Target, a bacterial ATP-dependent protease (possibly a single domain of it): MIAKTYTYAIQGIDAVLVEVEVDIATGLPAYATVGLPDSAVRESRDRIKAALQNSGYAFPMDRITVNLAPASIKKEGSGFDLPIAIGILTAIGMVPQDQAATHVLAGELALDGRIYER

Starting design, a 92-residue minibinder: PKLRVTIIDINGKEHEYVLKVDEQVPVRAGNVLVFVYFWQDKDGDNFVLVRVFKDDEQKDMVQVEMKLGEKKTVTVTVDGKPVIVKLEVVPN

Modelled complex:
Amino acid sequence: MIAKTYTYAIQGIDAVLVEVEVDIATGLPAYATVGLPDSAVRESRDRIKAALQNSGYAFPMDRITVNLAPASIKKEGSGFDLPIAIGILTAIGMVPQDQAATHVLAGELALDGRIYER
Amino acid sequence: PKLRVTIIDINGKEHEYVLKVDEQVPVRAGNVLVFVYFWQDKDGDNFVLVRVFKDDEQKDMVQVEMKLGEKKTVTVTVDGKPVIVKLEVVPN
Repeated sequence: MIAKTYTYAIQGIDAVLVEVEVDIATGLPAYATVGLPDSAVRESRDRIKAALQNSGYAFPMDRITVNLAPASIKKEGSGFDLPIAIGILTAIGMVPQDQAATHVLAGELALDGRIYER
Repeated sequence: PKLRVTIIDINGKEHEYVLKVDEQVPVRAGNVLVFVYFWQDKDGDNFVLVRVFKDDEQKDMVQVEMKLGEKKTVTVTVDGKPVIVKLEVVPN
């Protein structure tokens, strides 16, 4: 299961487009970030898990790989938490891919606030 | 609180679990895999995620909010056969 979101990183005085690709595979739970993440980005799992669960969304207990492109740009700070969180929700099917960018731009994690039942 | 889970797999075999907050169980029957995950938000509201896979491809996902003492049943059909997940939130 794969999803892509987009955000910006600041490099000097410039804003550089960063693609956030989230891949979720079944298996033993794991969380990895690639593409020159700093320690805050590498440690984002617990912050994102708390943010999702405290907003009433699942954090999947799967093998999660977060790829931040381009690899040549260093990704710093916790500013990637929201794009990654939305990417996780999109990858597991809670957010339609065509709505993922809207949530990142609005800075909104609490989507419609409703939980679907069958 | 705890979550009492009964899973009737695609072969009709019954599995019973009691999950603590932030616990997940897998149940595999052939090429069908069922996950049940239990968590709470910061306000103490209880949530359950049920995910069903066939051949490692997710076929369905159901999230429910459950109150203490509430019972819910989630049924997912895979290849014309039911997977039945019975849920009850009970006190510690």

The site on the target is mostly loop. A helix bearing K49, Q53 and N54 leads into a loop running from G56 to D62, with M1, T26, G27 and the stretch from I92 to M94 alongside. The binder meets this surface mainly with side chains from its strands.

Every structure and every effect on binding described here is computed by a predictive model, and none is measured. Each candidate makes one or more swaps in the template, the best design so far, and is compared with it.

## Candidate 1

What does V62K do on strand 6 of the binder?

Prediction: The swap is beneficial, and the candidate becomes the template. Neither the valine nor the lysine keeps a steady contact with the target, so the contacts do not explain the gain from putting a charged side chain in place of a hydrophobic one.

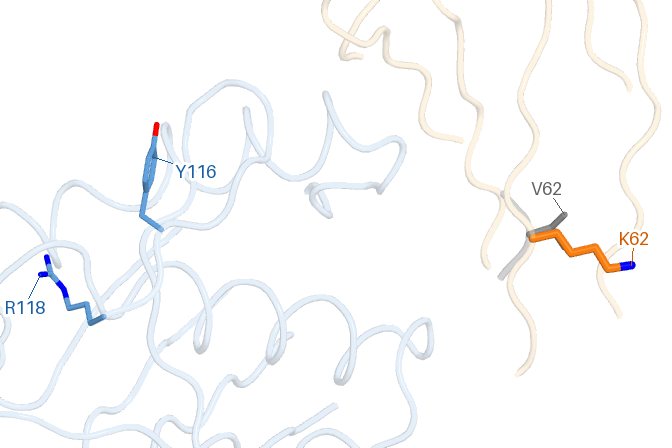
V62K is shown with target Y116 and R118, the old side chain in gray, the new one in orange and the target residues in blue. Throughout, dashed lines are the polar contacts of just the one model drawn; some don't hold up in repeat predictions, and the text doesn't count them.

## Candidate 2

How does the binder respond to F35K on strand 4?

Prediction: This candidate ranks far higher, and K35 joins K62 in the template. The phenylalanine rests against target T26, whereas the lysine forms a salt bridge with target D62, an acid already paired with binder R51. Elsewhere, binder D56 gains a hydrogen bond to target T26, while binder F53 and M61 lose their packing against target M1 and I92, respectively. The new polar pairings probably outweigh the packing that is given up.

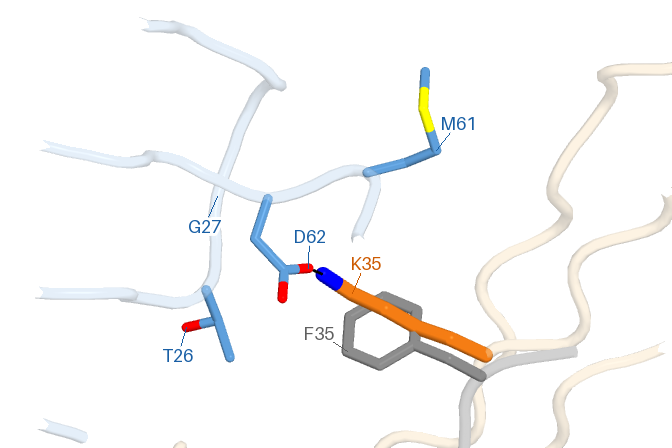
F35K appears beside target T26, G27, M61 and D62.

## Candidate 3

What happens when W39E puts an acid in place of an aromatic ring on strand 4?

Prediction: The swap is strongly deleterious, and the template keeps W39. The tryptophan lies across target Q53, Y57 and A58, where the helix gives way to the loop. With glutamate, the binder cannot be placed on the target reliably. A charged, flexible side chain is presumably a poor cover for a patch that accommodates a broad ring.

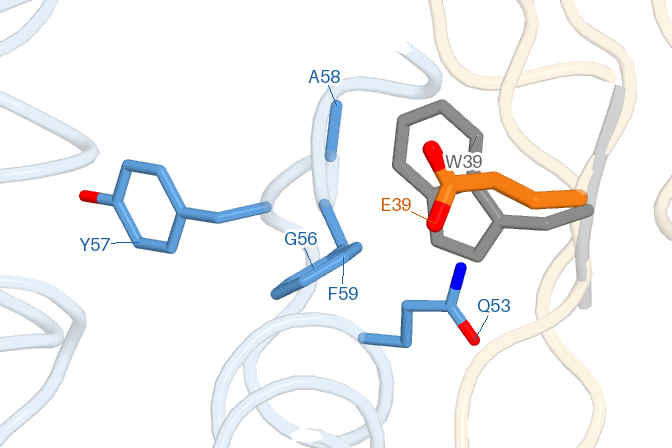
W39E is laid onto the earlier design's pose, with target Q53, G56, Y57, A58 and F59.

## Candidate 4

How does F53I, from ring to branched chain on strand 5, compare?

Prediction: It comes out far behind and is dropped. Binder F53 leans on target T26, but isoleucine finds no lasting contact. The backbone of binder K42 also loses its hydrogen bond to target N54. New contacts from binder D22, L33 and W39 to target Q53, T26 and Y57, respectively, do not compensate, which suggests that the reach of the ring matters.

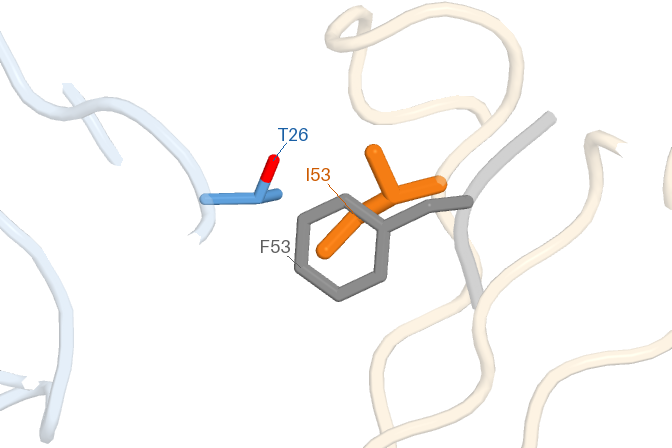
F53I is drawn next to target T26.

## Candidate 5

What follows when K35S shortens the lysine on strand 4?

Prediction: The swap is about neutral, so the template stays as it is. Serine gives up the salt bridge with target D62 and has no steady partner of its own. However, binder Q24 picks up a hydrogen bond to that acid, binder D22 bonds to target Q53, and binder L33 settles against target T26. These contacts may offset the missing bridge.

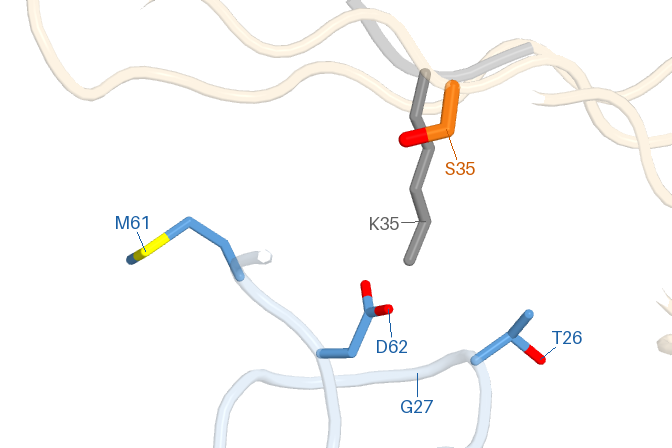
K35S is shown with target T26, G27, M61 and D62.

## Candidate 6

Where does W39V, with a small hydrophobic side chain, rank?

Prediction: It ranks far lower and is set aside. As with glutamate, no trustworthy bound arrangement emerges. Valine is nonpolar but probably too short to span target Q53, Y57 and A58 as tryptophan does, so hydrophobic character alone seems insufficient at this position.

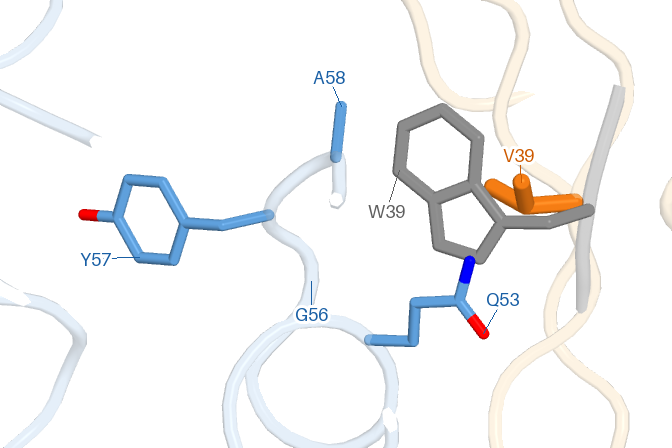
W39V is overlaid on the earlier design's pose, with target Q53, G56, Y57 and A58.

## Candidate 7

What is the combined effect of Q24N on strand 3 and D41E on strand 4?

Prediction: The pair underperforms badly in silico, and neither swap is kept. In the template, binder Q24 lies against target M61 and hydrogen-bonds to its backbone, while binder D41 only grazes target Q53 and N54. The candidate's placement is too uncertain to yield new contacts. Both swaps preserve the functional group and alter its reach, which points to geometry, but this candidate cannot separate their effects.

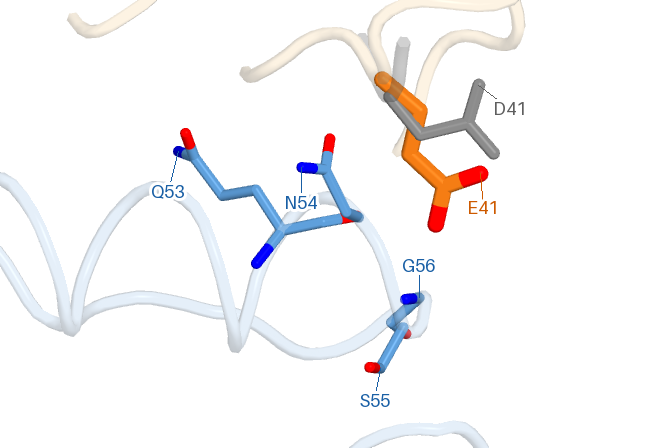
D41E, one swap of the pair, appears with target Q53, N54, S55 and G56.

## Candidate 8

Does it matter if K35R exchanges one positive side chain for another?

Prediction: The arginine version comes out behind, and lysine stays. Arginine still forms the salt bridge with target D62, and binder Q63 gains packing against target M94, but the hydrogen bond from binder D56 to target T26 disappears. Since uncharged serine is tolerated here, the cost may come from fitting the bulky guanidinium group among its neighbours.

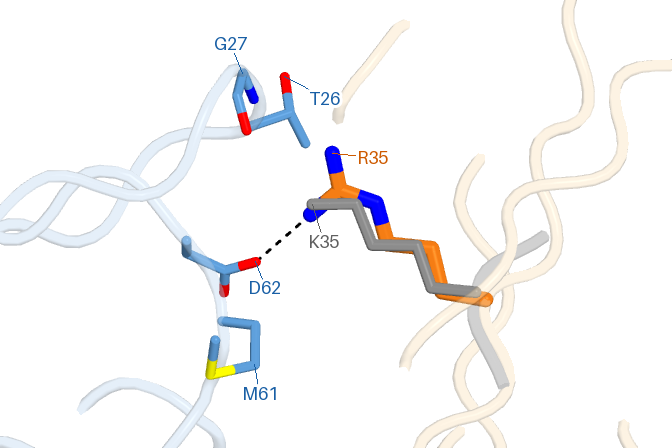
K35R is drawn among target T26, G27, M61 and D62.

## Candidate 9

How do Y37W on strand 4 and Q58S on strand 6 fare together?

Prediction: Together they are strongly deleterious, leaving the template unchanged. Binder Y37 hydrogen-bonds to target Q53 and rests on target M61. Binder Q58 touches target M1 and bonds to the backbone of target I92. After the swaps, the model finds no dependable way to seat the binder. Tryptophan lacks the tyrosine hydroxyl and serine lacks the reach of glutamine, so either or both could be responsible.

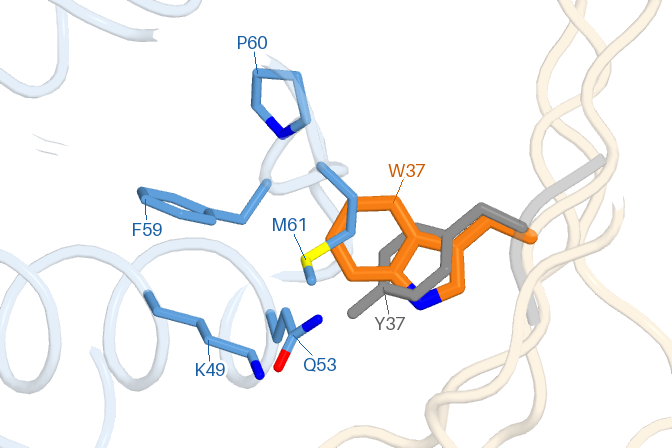
Y37W, one swap of the pair, is shown with target K49, Q53, F59, P60 and M61.

## Candidate 10

What does K42N change in the binder loop after strand 4?

Prediction: The candidate ranks about level with the template, which keeps K42. Lysine and asparagine both sit against target N54 and hydrogen-bond to it through their own backbone. A main-chain bond needs no particular side chain, which likely explains why removing the charge matters so little.

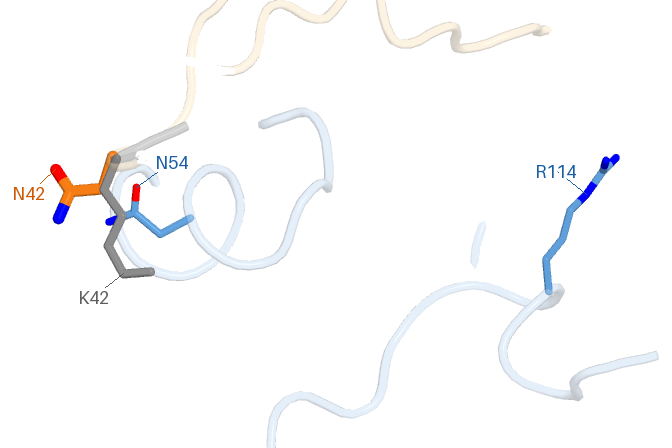
K42N appears with target N54 and R114.

## Candidate 11

How does a phenol ring, introduced by W39Y, compare with the indole?

Prediction: Tyrosine underperforms in silico and is not adopted. It preserves the packing against target Q53, Y57 and A58 and adds hydrogen bonds to the backbone of target G56 and A58. Binder M61 and Q63 also gain packing against target I92 and M94, respectively. These contacts do not account for the drop, though burying a hydroxyl may cost more than its bonds return. The setback is smaller than with glutamate or valine, consistent with a preference for a ring.

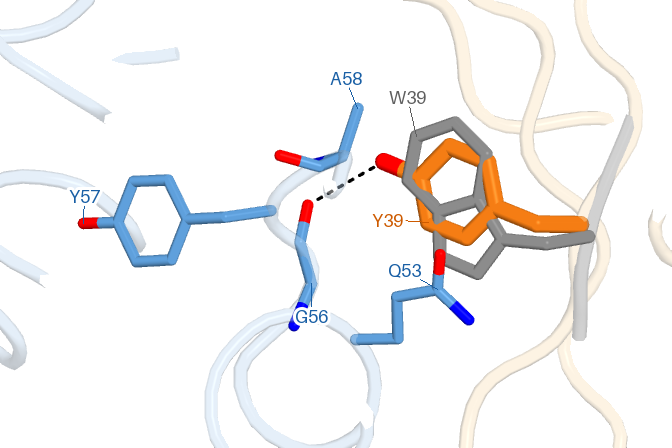
W39Y is drawn beside target Q53, G56, Y57 and A58.

## Candidate 12

What comes of R51Y on strand 5?

Prediction: The design falls far behind, so R51 remains. Arginine forms a salt bridge with target D62. Tyrosine lies against the same acid and hydrogen-bonds to it, but brings no countercharge. Added packing from binder L33, Q58 and Q63 against target T26, I92 and M94, respectively, does not rescue it. Positive charge therefore appears more important at binder position 51 than at 35.

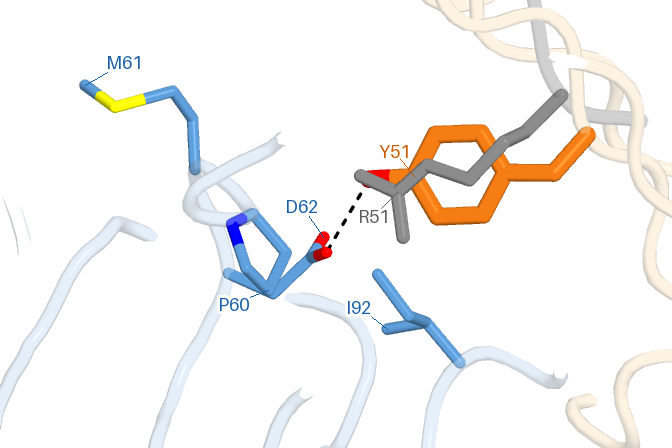
R51Y is shown with target P60, M61, D62 and I92.

## Candidate 13

What does D41E do on its own?

Prediction: It is strongly deleterious and is discarded. Aspartate just brushes target Q53 and N54, while the longer glutamate presses against N54. That contact offers no clear reason for so large a loss, although carrying a charge further into the interface without a partner could be costly. This swap may be enough to account for candidate 7, and the effect of Q24N remains unknown.

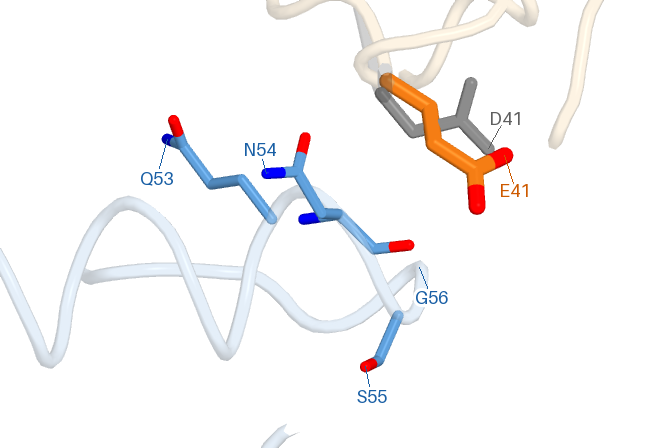
D41E appears beside target Q53, N54, S55 and G56.

## Candidate 14

How does the pairing of W39T on strand 4 with Q58I on strand 6 rank?

Prediction: It ranks far lower, and both swaps are left out. The binder has no reliable modelled position from which to read contacts. Threonine removes the ring that covers target Q53, Y57 and A58, and isoleucine removes the amide that bonds to the backbone of target I92. The result fits the other non-aromatic swaps at position 39, but Q58I may contribute too.

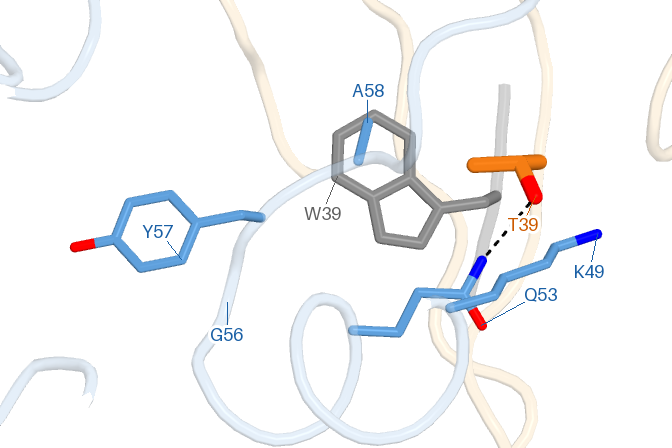
W39T, one swap of the pair, is drawn with target K49, Q53, G56, Y57 and A58.

## Candidate 15

What is the effect of D22Y on strand 3?

Prediction: The candidate underperforms by a wide margin in silico, and D22 is retained. Aspartate forms a salt bridge with K49 on the target helix, whereas tyrosine rests on target Q53. The backbone of binder K42 now bonds to the backbone of target N54 in place of its earlier link to that residue, and binder Q63 gains packing against target M94. Losing the charge pair is the likeliest cause.

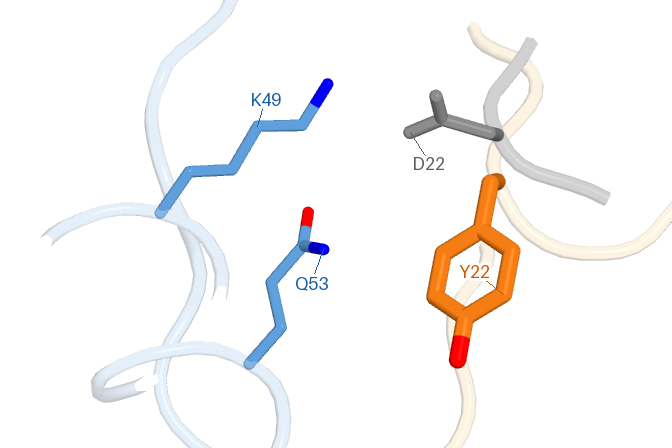
D22Y is shown next to target K49 and Q53.

## Candidate 16

What happens when W39F and D41N are combined on strand 4?

Prediction: The pair comes out ahead, and both swaps enter the template. Phenylalanine keeps the tryptophan's contacts with target Q53, Y57 and A58 and also meets G56. Asparagine sits against target N54, which aspartate only skims. A ring with no polar group may suit this patch, and a neutral amide may approach N54 more easily than an acid. Neither swap is tested alone, so the credit belongs to the pair.

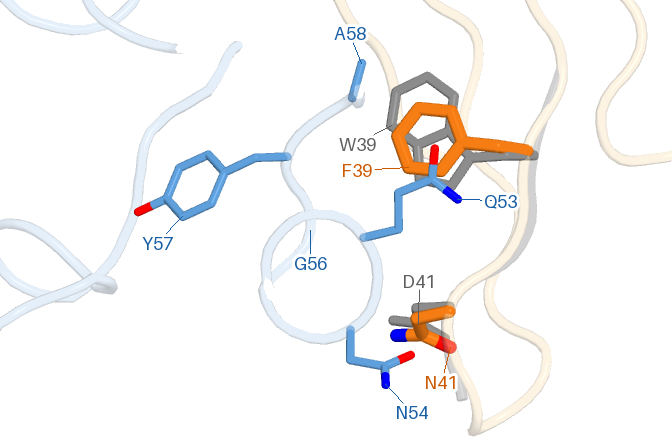
W39F and D41N appear with target Q53, N54, G56, Y57 and A58.

## Candidate 17

How does F47T on strand 5 measure up?

Prediction: It ranks lower, and the template keeps F47. The phenylalanine lies on target G56, while threonine makes no persistent contact. Glycine has no side chain to shield its backbone, so a flat ring can probably cover a surface there that the short threonine cannot reach.

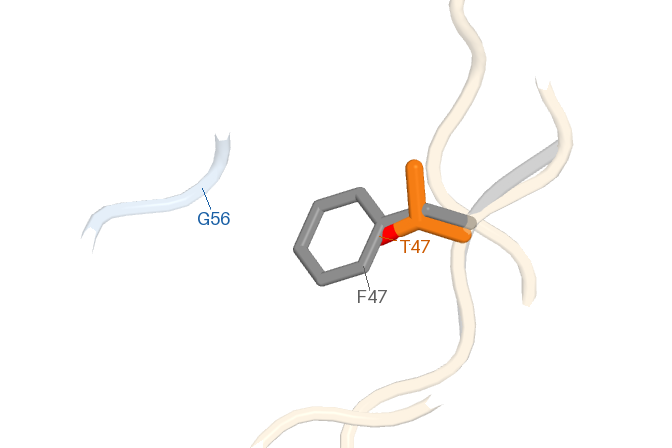
F47T is drawn beside target G56.

## What the predictions favor

The best design overall is candidate 16, carrying F35K, W39F, D41N and V62K: PKLRVTIIDINGKEHEYVLKVDEQVPVRAGNVLVKVYFFQNKDGDNFVLVRVFKDDEQKDMKQVEMKLGEKKTVTVTVDGKPVIVKLEVVPN

It ranks far above the starting design, and its interface is predicted with confidence.

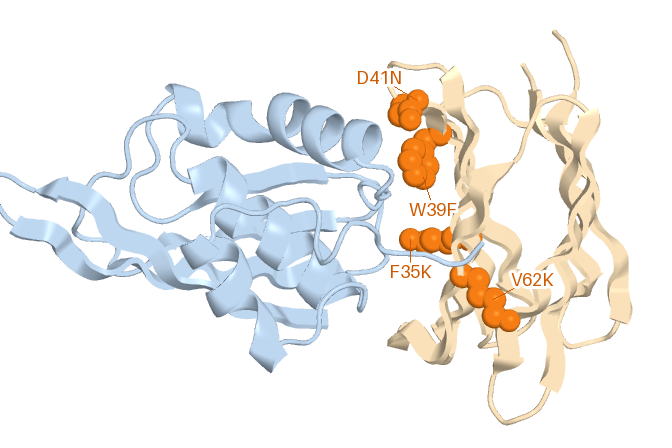
The whole final complex is shown with the target in pale blue, the binder in pale orange and the side chains that differ from the start as orange spheres.

The predictions favor a binder that lays aromatic rings on the target's loops and pairs with the charges nearby. Binder position 39 wants a ring over target Q53 and G56 to A58, with phenylalanine, accompanied by N41, ranking highest and tryptophan ahead of tyrosine. Phenylalanine is also preferred at binder positions 47 and 53, against target G56 and T26.

For the charges, the favored pairs are binder D22 with target K49 and binder R51 with target D62. Binder K35 reaches the same acid, although serine does about as well there. Binder position 42 bonds through its backbone and accepts lysine or asparagine, and binder K62 is favored without an evident contact. Binder Q24, Y37 and Q58 supply hydrogen bonds that seem worth preserving, though they are changed only in paired swaps.

The predictions argue against small or acidic side chains at binder position 39, glutamate at 41, phenylalanine or arginine at 35, smaller branched residues at 47 and 53, and tyrosine in place of the charges at 22 and 51.